Target, a ribbon-helix-helix domain-containing protein from a Gammaproteobacteria bacterium: MTKRSSEKTETAVAEAKRSPHTIRFFDPEWERIEKFAEARGLAPAEYVRSATLSAVVDNGVSVAELAQFIERTFRATYMLASRMRNEMLEAGEQDELDTLVADARWVQQKIQRPASE

Starting design, an 86-residue minibinder: SEERRRRREEEDEEMLEAFYQYFRDNRELRRLVRLLLRQLENDPNTPPETVEAVKEFIRALKEGEAFIKSLYKIFKRRVERRRRRQ

Computed backbone of the complex, before any changes:
């Protein structure tokens, strides 16, 4: 066992009790906390608890991973729409093509608005 | 000819796989973006407008999925018509 006694504090949830802990704030600091909590519909103490526990847990989403999925998804949208258009042009299906082009313009606008801007 | 029919069937299979891959990727992307949203909502330094922008992005992903689903339905009807003509 490489971790000695610190692991017991994480199982306190099973007892369904919270013990009090006191942190001091300057009044302007607490006023900012109250405003953030109110904007989120939370009591200030619950907001502090939630934000602090989120900061302790390292479950961050990788920016690189997210960017990859964004690019793949929108590129696939453009590719699928383009291939459907070409197929319908080859088949001479003008009425269905006009419908597809109208729908694809919505998708094209999303693809051509780069996320970095 | 037999060669043209075989090529068309291979292209149809490739197109179906592309649709399925898109649906998997869109679903995974929505999962990742919802995780990000939860983290931003809990971060006291995140501006509220950033939270709203991420919610709008999730809605856009759902709208994009609906669009591709409509393309998928059109594609399947075209494949069925080709098969009925033999």
């Amino acid at each position: 066992m490489t971790k000695r006694s610190s692991e017991k504090t994480e199982t306190a949830v099973a007892e369904a009790k919270r013990s009090p802990h006191t942190i001091r704030f300057f009044d302007p600091e607490w006023e900012r906390i109250e405003k953030f909590a109110e904007a989120r519909g939370l009591a200030p103490a619950e907001y502090v608890r939630s934000a602090t526990l989120s900061a302790v847990v390292d479950n961050g989403v990788s920016v690189a991973e997210l960017a990859q999925f964004i690019e793949r998804t929108f590129r696939a949208t453009y590719m699928l729409a383009s291939r459907m258009r070409n197929e319908m042009l080859e088949a001479g299906e003008q009425d269905e093509l006009d419908t597809l082009v109208a729908d694809a313009r919505w998708v094209q606008q999303k693809i051509q608005r780069p996320a970095s801007e | 000819s037999e060669e043209r029919r075989r090529r068309r069937e291979e292209e149809d299979e490739e197109m179906l796989e592309a649709f399925y891959q898109y649906f998997r990727d869109n679903r995974e992307l929505r999962r990742l973006v919802r995780l990000l949203l939860r983290q931003l909502e809990n971060d006291p330094n995140t501006p509220p407008e950033t939270v709203e922008a991420v919610k709008e992005f999730i809605r856009a992903l759902k709208e994009g999925e609906a669009f591709i689903k409509s393309l998928y339905k059109i594609f399947k009807r075209r494949v069925e018509r080709r098969r009925r003509r033999q």

The site was a largely helical, hydrophobic surface edged with charged residues. The binder's first helix ran along target F69, T73 and L80, while its second lay against A81, M84, L100 and A104. All structures and effects described here were computed, not measured. Each candidate was built from the best design so far, called the reference, and compared with it.

The first candidate changed F to M at position 19, which had rested on target L80, and A to E at position 60, which had grazed W106 and K110. Introducing both lowered the predicted affinity. M19 still met L80 and E60 formed a salt bridge with K110, but binder M15 and Y22 lost contact with M84 and L80 respectively, suggesting looser packing along the first helix.

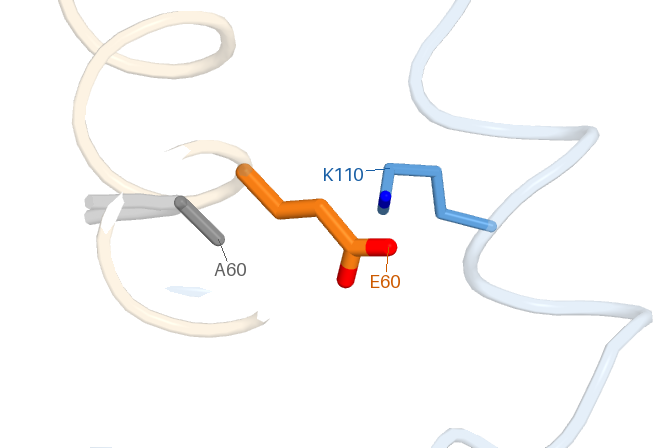
A to E at position 60 beside target K110, with the old side chain gray, the new one orange and target residues blue. The close-ups each come from a single predicted structure, whose polar contacts are dashed; the discussion ignores those that don't recur across predictions.

Binder L71, in the second helix, sat among target A81, M84 and L100. The mutation L to W at position 71 was classed as affinity-reducing in the prediction. The tryptophan reached R85 and M88 but left A81, and binder F57, E63 and F67 lost contacts. Its ring was probably too bulky to let the helix settle.

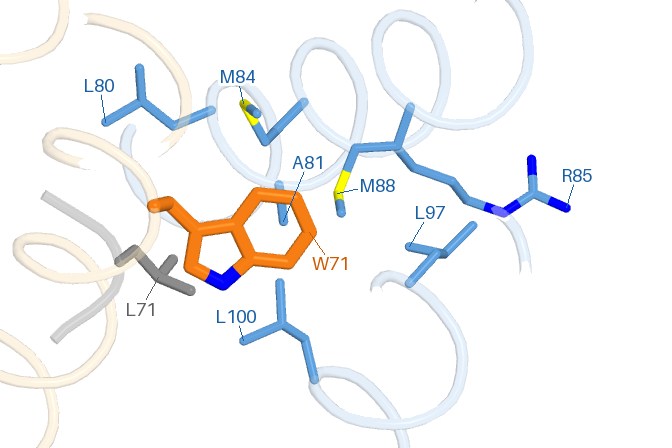
L to W at position 71 among target A81, M84, R85, M88 and L100.

Binder L29 lay against target F69, I70 and T73. With L to F at position 29, the binder was expected to bind about as before. The ring kept F69 and I70 and exchanged T73 for L66, so this hydrophobic patch appeared to accept either shape. The reference stayed.

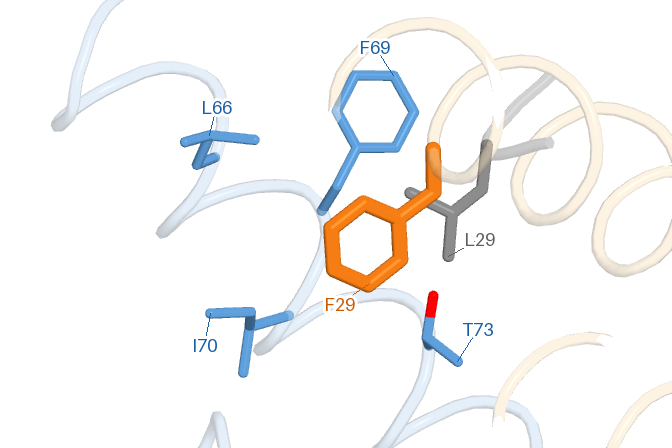
L to F at position 29 with target L66, F69, I70 and T73.

Binder F75 leaned on target M84. Introducing F to A at position 75 lowered the computed affinity. Alanine still touched M84, though a methyl group presumably covered much less of it, and the salt bridge from binder R81 to target E93 disappeared.

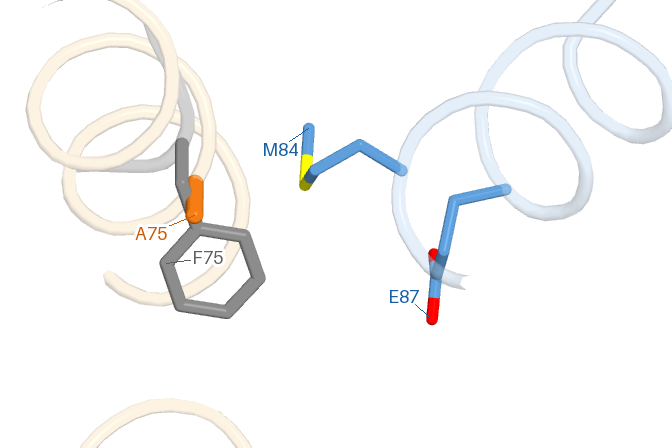
F to A at position 75 near target M84 and E87.

The next candidate carried F to M at position 19 alone, replacing the ring on target L80. It was predicted to be strongly affinity-reducing. No reliable placement of the binder emerged, suggesting that a flexible chain could not stand in for the rigid ring. The milder result alongside E60 may have reflected compensation by its salt bridge.

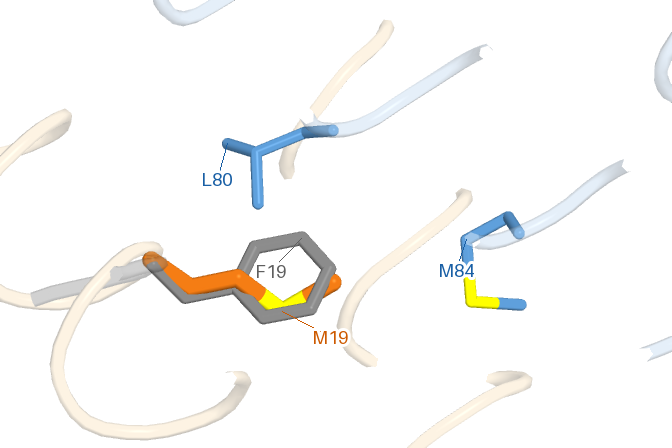
F to M at position 19, overlaid on the reference pose, with target L80 and M84.

One candidate combined Y to H at position 22, D to F at position 25 and F to L at position 75. The tyrosine had covered target T73, A76 and L80, the aspartate had paired with R72, and the phenylalanine had met M84. This binder was expected to bind far less readily, and its position was uncertain. Smaller side chains at 22 and 75 and the loss of a charge pair were all plausible causes.

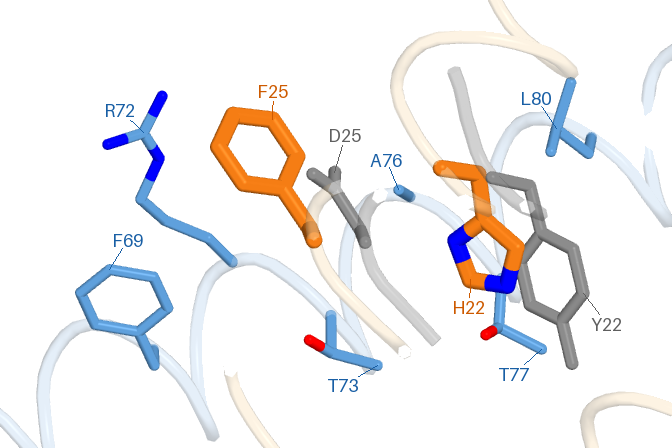
Y to H at position 22 and D to F at position 25, with target F69, R72, T73, A76 and L80.

Next came F to R at position 19, the contact with target L80, and S to G at position 70, which had no lasting partner. Introducing them sharply lowered the predicted affinity and left no dependable model of the complex. A charge would suit the leucine surface poorly, although glycine might also have destabilized the second helix.

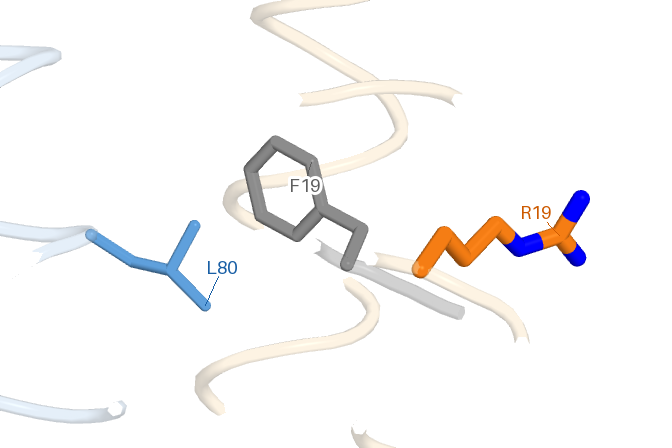
F to R at position 19, overlaid on the reference pose, beside target L80.

Binder Q39, late in the first helix, touched target G60. The mutation Q to I at position 39 was computed to be roughly affinity-neutral and was not kept. Isoleucine met D58 instead, while binder I74 gained a contact and F67 and L71 lost some. This peripheral position seemed undemanding.

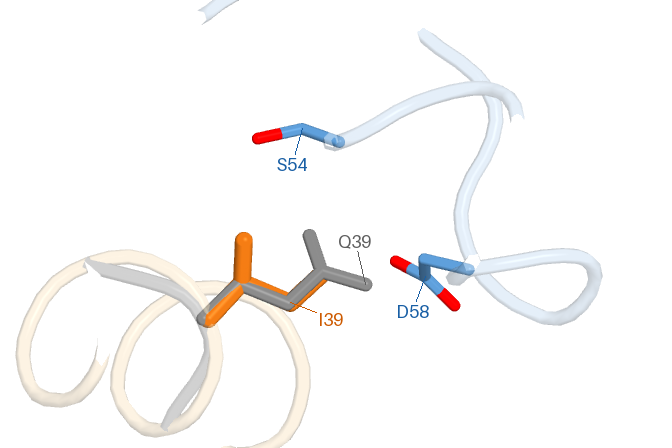
Q to I at position 39 near target S54 and D58, with the old binder overlaid on the new pose.

Binder M15 nestled against target L80, R83 and M84. With M to D at position 15, the binder was predicted to bind far less readily. It could not be placed with confidence. Despite the nearby arginine, a short, charged side chain was probably ill suited to this mostly nonpolar spot.

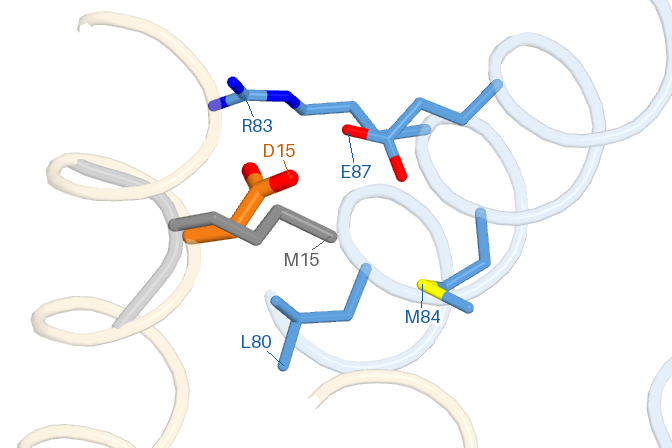
M to D at position 15, overlaid on the reference pose, with target L80, R83, M84 and E87.

Another candidate changed P to G at position 44 in the loop, with E to R at position 56 and R to L at position 59 in the second helix. None of the old residues had steadily touched the target. Introducing the set raised the predicted affinity, making it the reference. G44 remained free, R56 and L59 brushed target I111, and binder E63 shifted from W106 to V107 and I111. Nonpolar contact around I111 may have helped, but no single mutation could be credited.

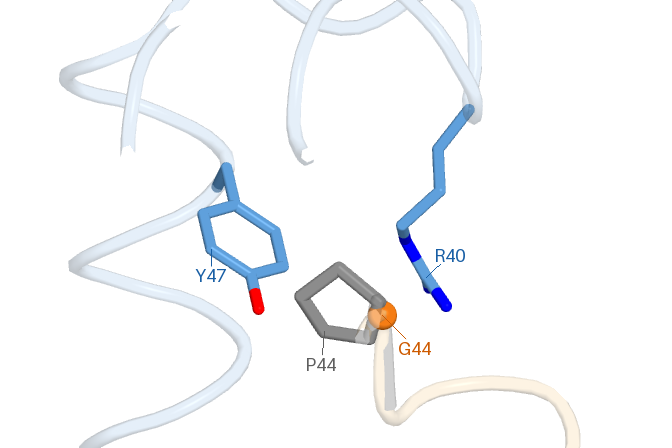
P to G at position 44 near target R40 and Y47, with the old binder overlaid on the new pose.

Binder A60 now rested on target I111. The mutation A to S at position 60 was classed as affinity-enhancing in the model and was carried forward. Serine hydrogen-bonded to target Q108, including a bond involving the backbone, and binder I68 gained L80. The hydroxyl apparently supplied a polar partner while adding little bulk.

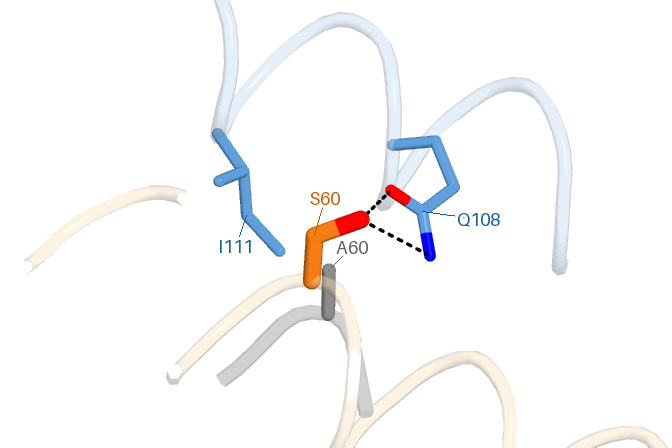
A to S at position 60 with target Q108 and I111.

The following candidate carried R to W at position 56 and L to M at position 59, both lying against target I111, plus S to Y at position 60, the partner of Q108. The binder was now expected to bind less readily. All the new residues contacted I111, and W56 also bonded to its backbone and reached R113. However, the bonds from position 60 to Q108 vanished, a loss the larger side chains seemingly could not offset.

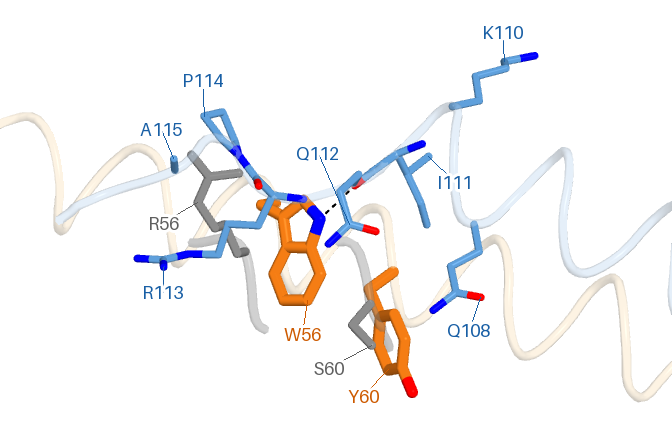
R to W at position 56 and S to Y at position 60, with target Q108, I111 and R113.

Binder E63 lay on target V107 and I111, and G64 skimmed Q108. Introducing E to A at position 63 and G to S at position 64 raised the computed affinity, and this candidate became the reference. A63 touched V107, Q108 and I111 only lightly, while S64 hydrogen-bonded to Q108. That bond, the removal of a charge from a nonpolar patch, or a steadier helix could each have contributed.

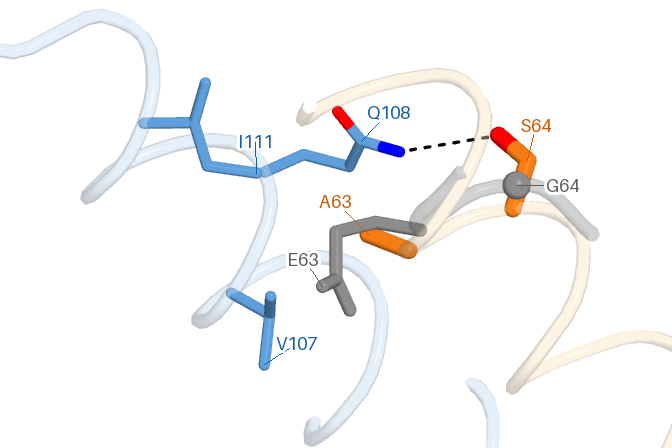
E to A at position 63 and G to S at position 64, with target V107, Q108 and I111.

A further candidate combined F to R at position 19, L to T at position 32 and L to S at position 71. The old residues had met target L80 and M84, F69, and A81 and M84, respectively. The prediction classed it as strongly affinity-reducing and offered no trustworthy pose. Polar side chains likely disrupted the hydrophobic interface, though their individual effects could not be separated.

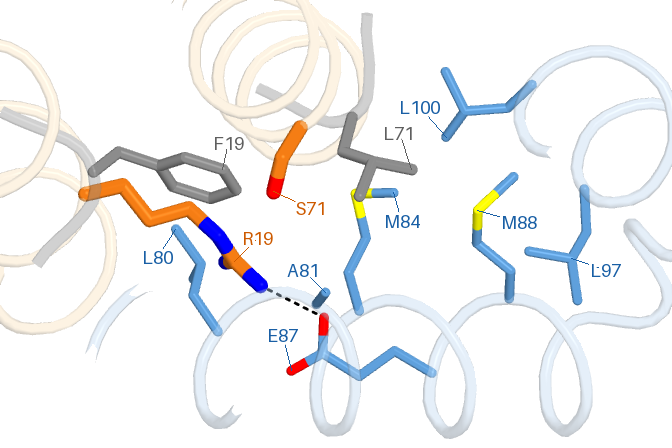
L to S at position 71 and F to R at position 19, with target L80, A81, M84 and L100.

Binder L35 touched target V61, and loop residue N45 grazed F36 and R40. With L to Q at position 35 and N to S at position 45, the binder was expected to bind much as before, so the reference stood. Q35 retained V61 and S45 brushed Y47, suggesting that this edge tolerated polar residues.

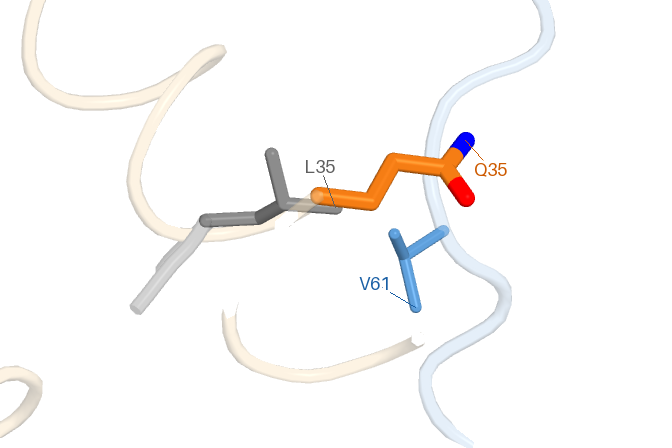
L to Q at position 35 beside target V61.

N to S at position 45 was then tried alone, again replacing the light contact with target F36 and R40. Introducing it left the predicted affinity about level, and it was not adopted. Serine found no consistent partner, implying that this side chain contributed little.

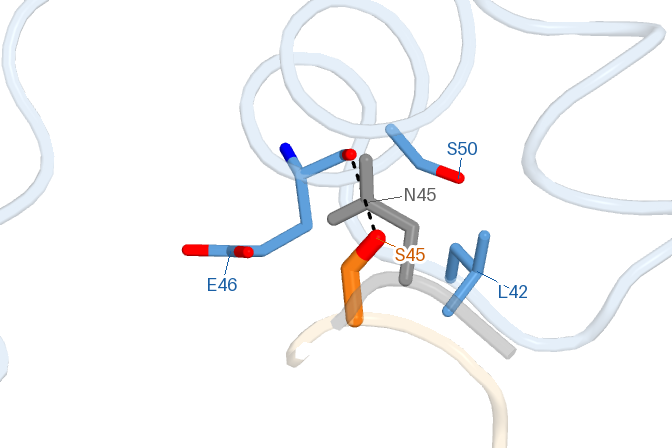
N to S at position 45 near target L42, E46 and S50, with the old binder overlaid on the new pose.

Binder M15 still met target L80, R83 and M84, and E28 lay on F69. The pair M to L at position 15 and E to K at position 28 was modelled as roughly affinity-neutral and was not kept. L15 retained only R83, K28 stayed on F69, and binder S70 gained L100. Leucine probably preserved the nonpolar character that aspartate lacked, while position 28 seemed to use its carbon chain more than its charge.

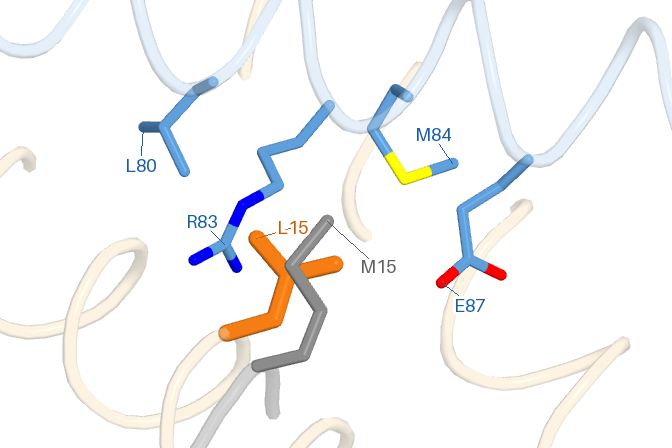
M to L at position 15 with target L80, R83, M84 and E87.

The best design was therefore the reference carrying G44, R56, L59, S60, A63 and S64. It was predicted to bind far better than the start, with a confidently modelled interface.

Final sequence: SEERRRRREEEDEEMLEAFYQYFRDNRELRRLVRLLLRQLENDGNTPPETVEAVKRFILSLKASEAFIKSLYKIFKRRVERRRRRQ

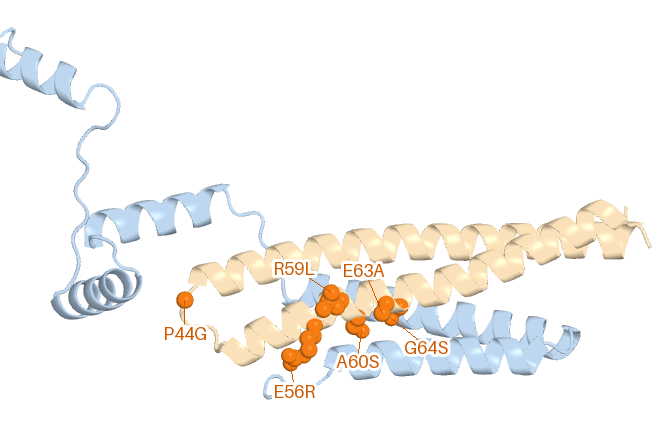
The whole final complex, with the target pale blue, the binder pale orange and side chains that differ from the start as orange spheres.

The predictions favored a well-fitted hydrophobic core over target L80, A81 and M84: a nonpolar residue at binder position 15, phenylalanine at 19 and 75, and leucine rather than tryptophan at 71. Binder Y22, L29, L32, F67 and I68 extended that surface, flanked by salt bridges from D25 to target R72 and from R78 to E87, although most of these were not tested individually. At the other end of the second helix, the favored design placed serines at 60 and 64 to hydrogen-bond with target Q108, alanine at 63, and R56 and L59 against I111. Positions 28, 35, 39 and 45 appeared tolerant. The models argued against putting charged or polar residues in the core, shrinking its aromatic rings, or giving up the bonds to Q108 for bulkier side chains.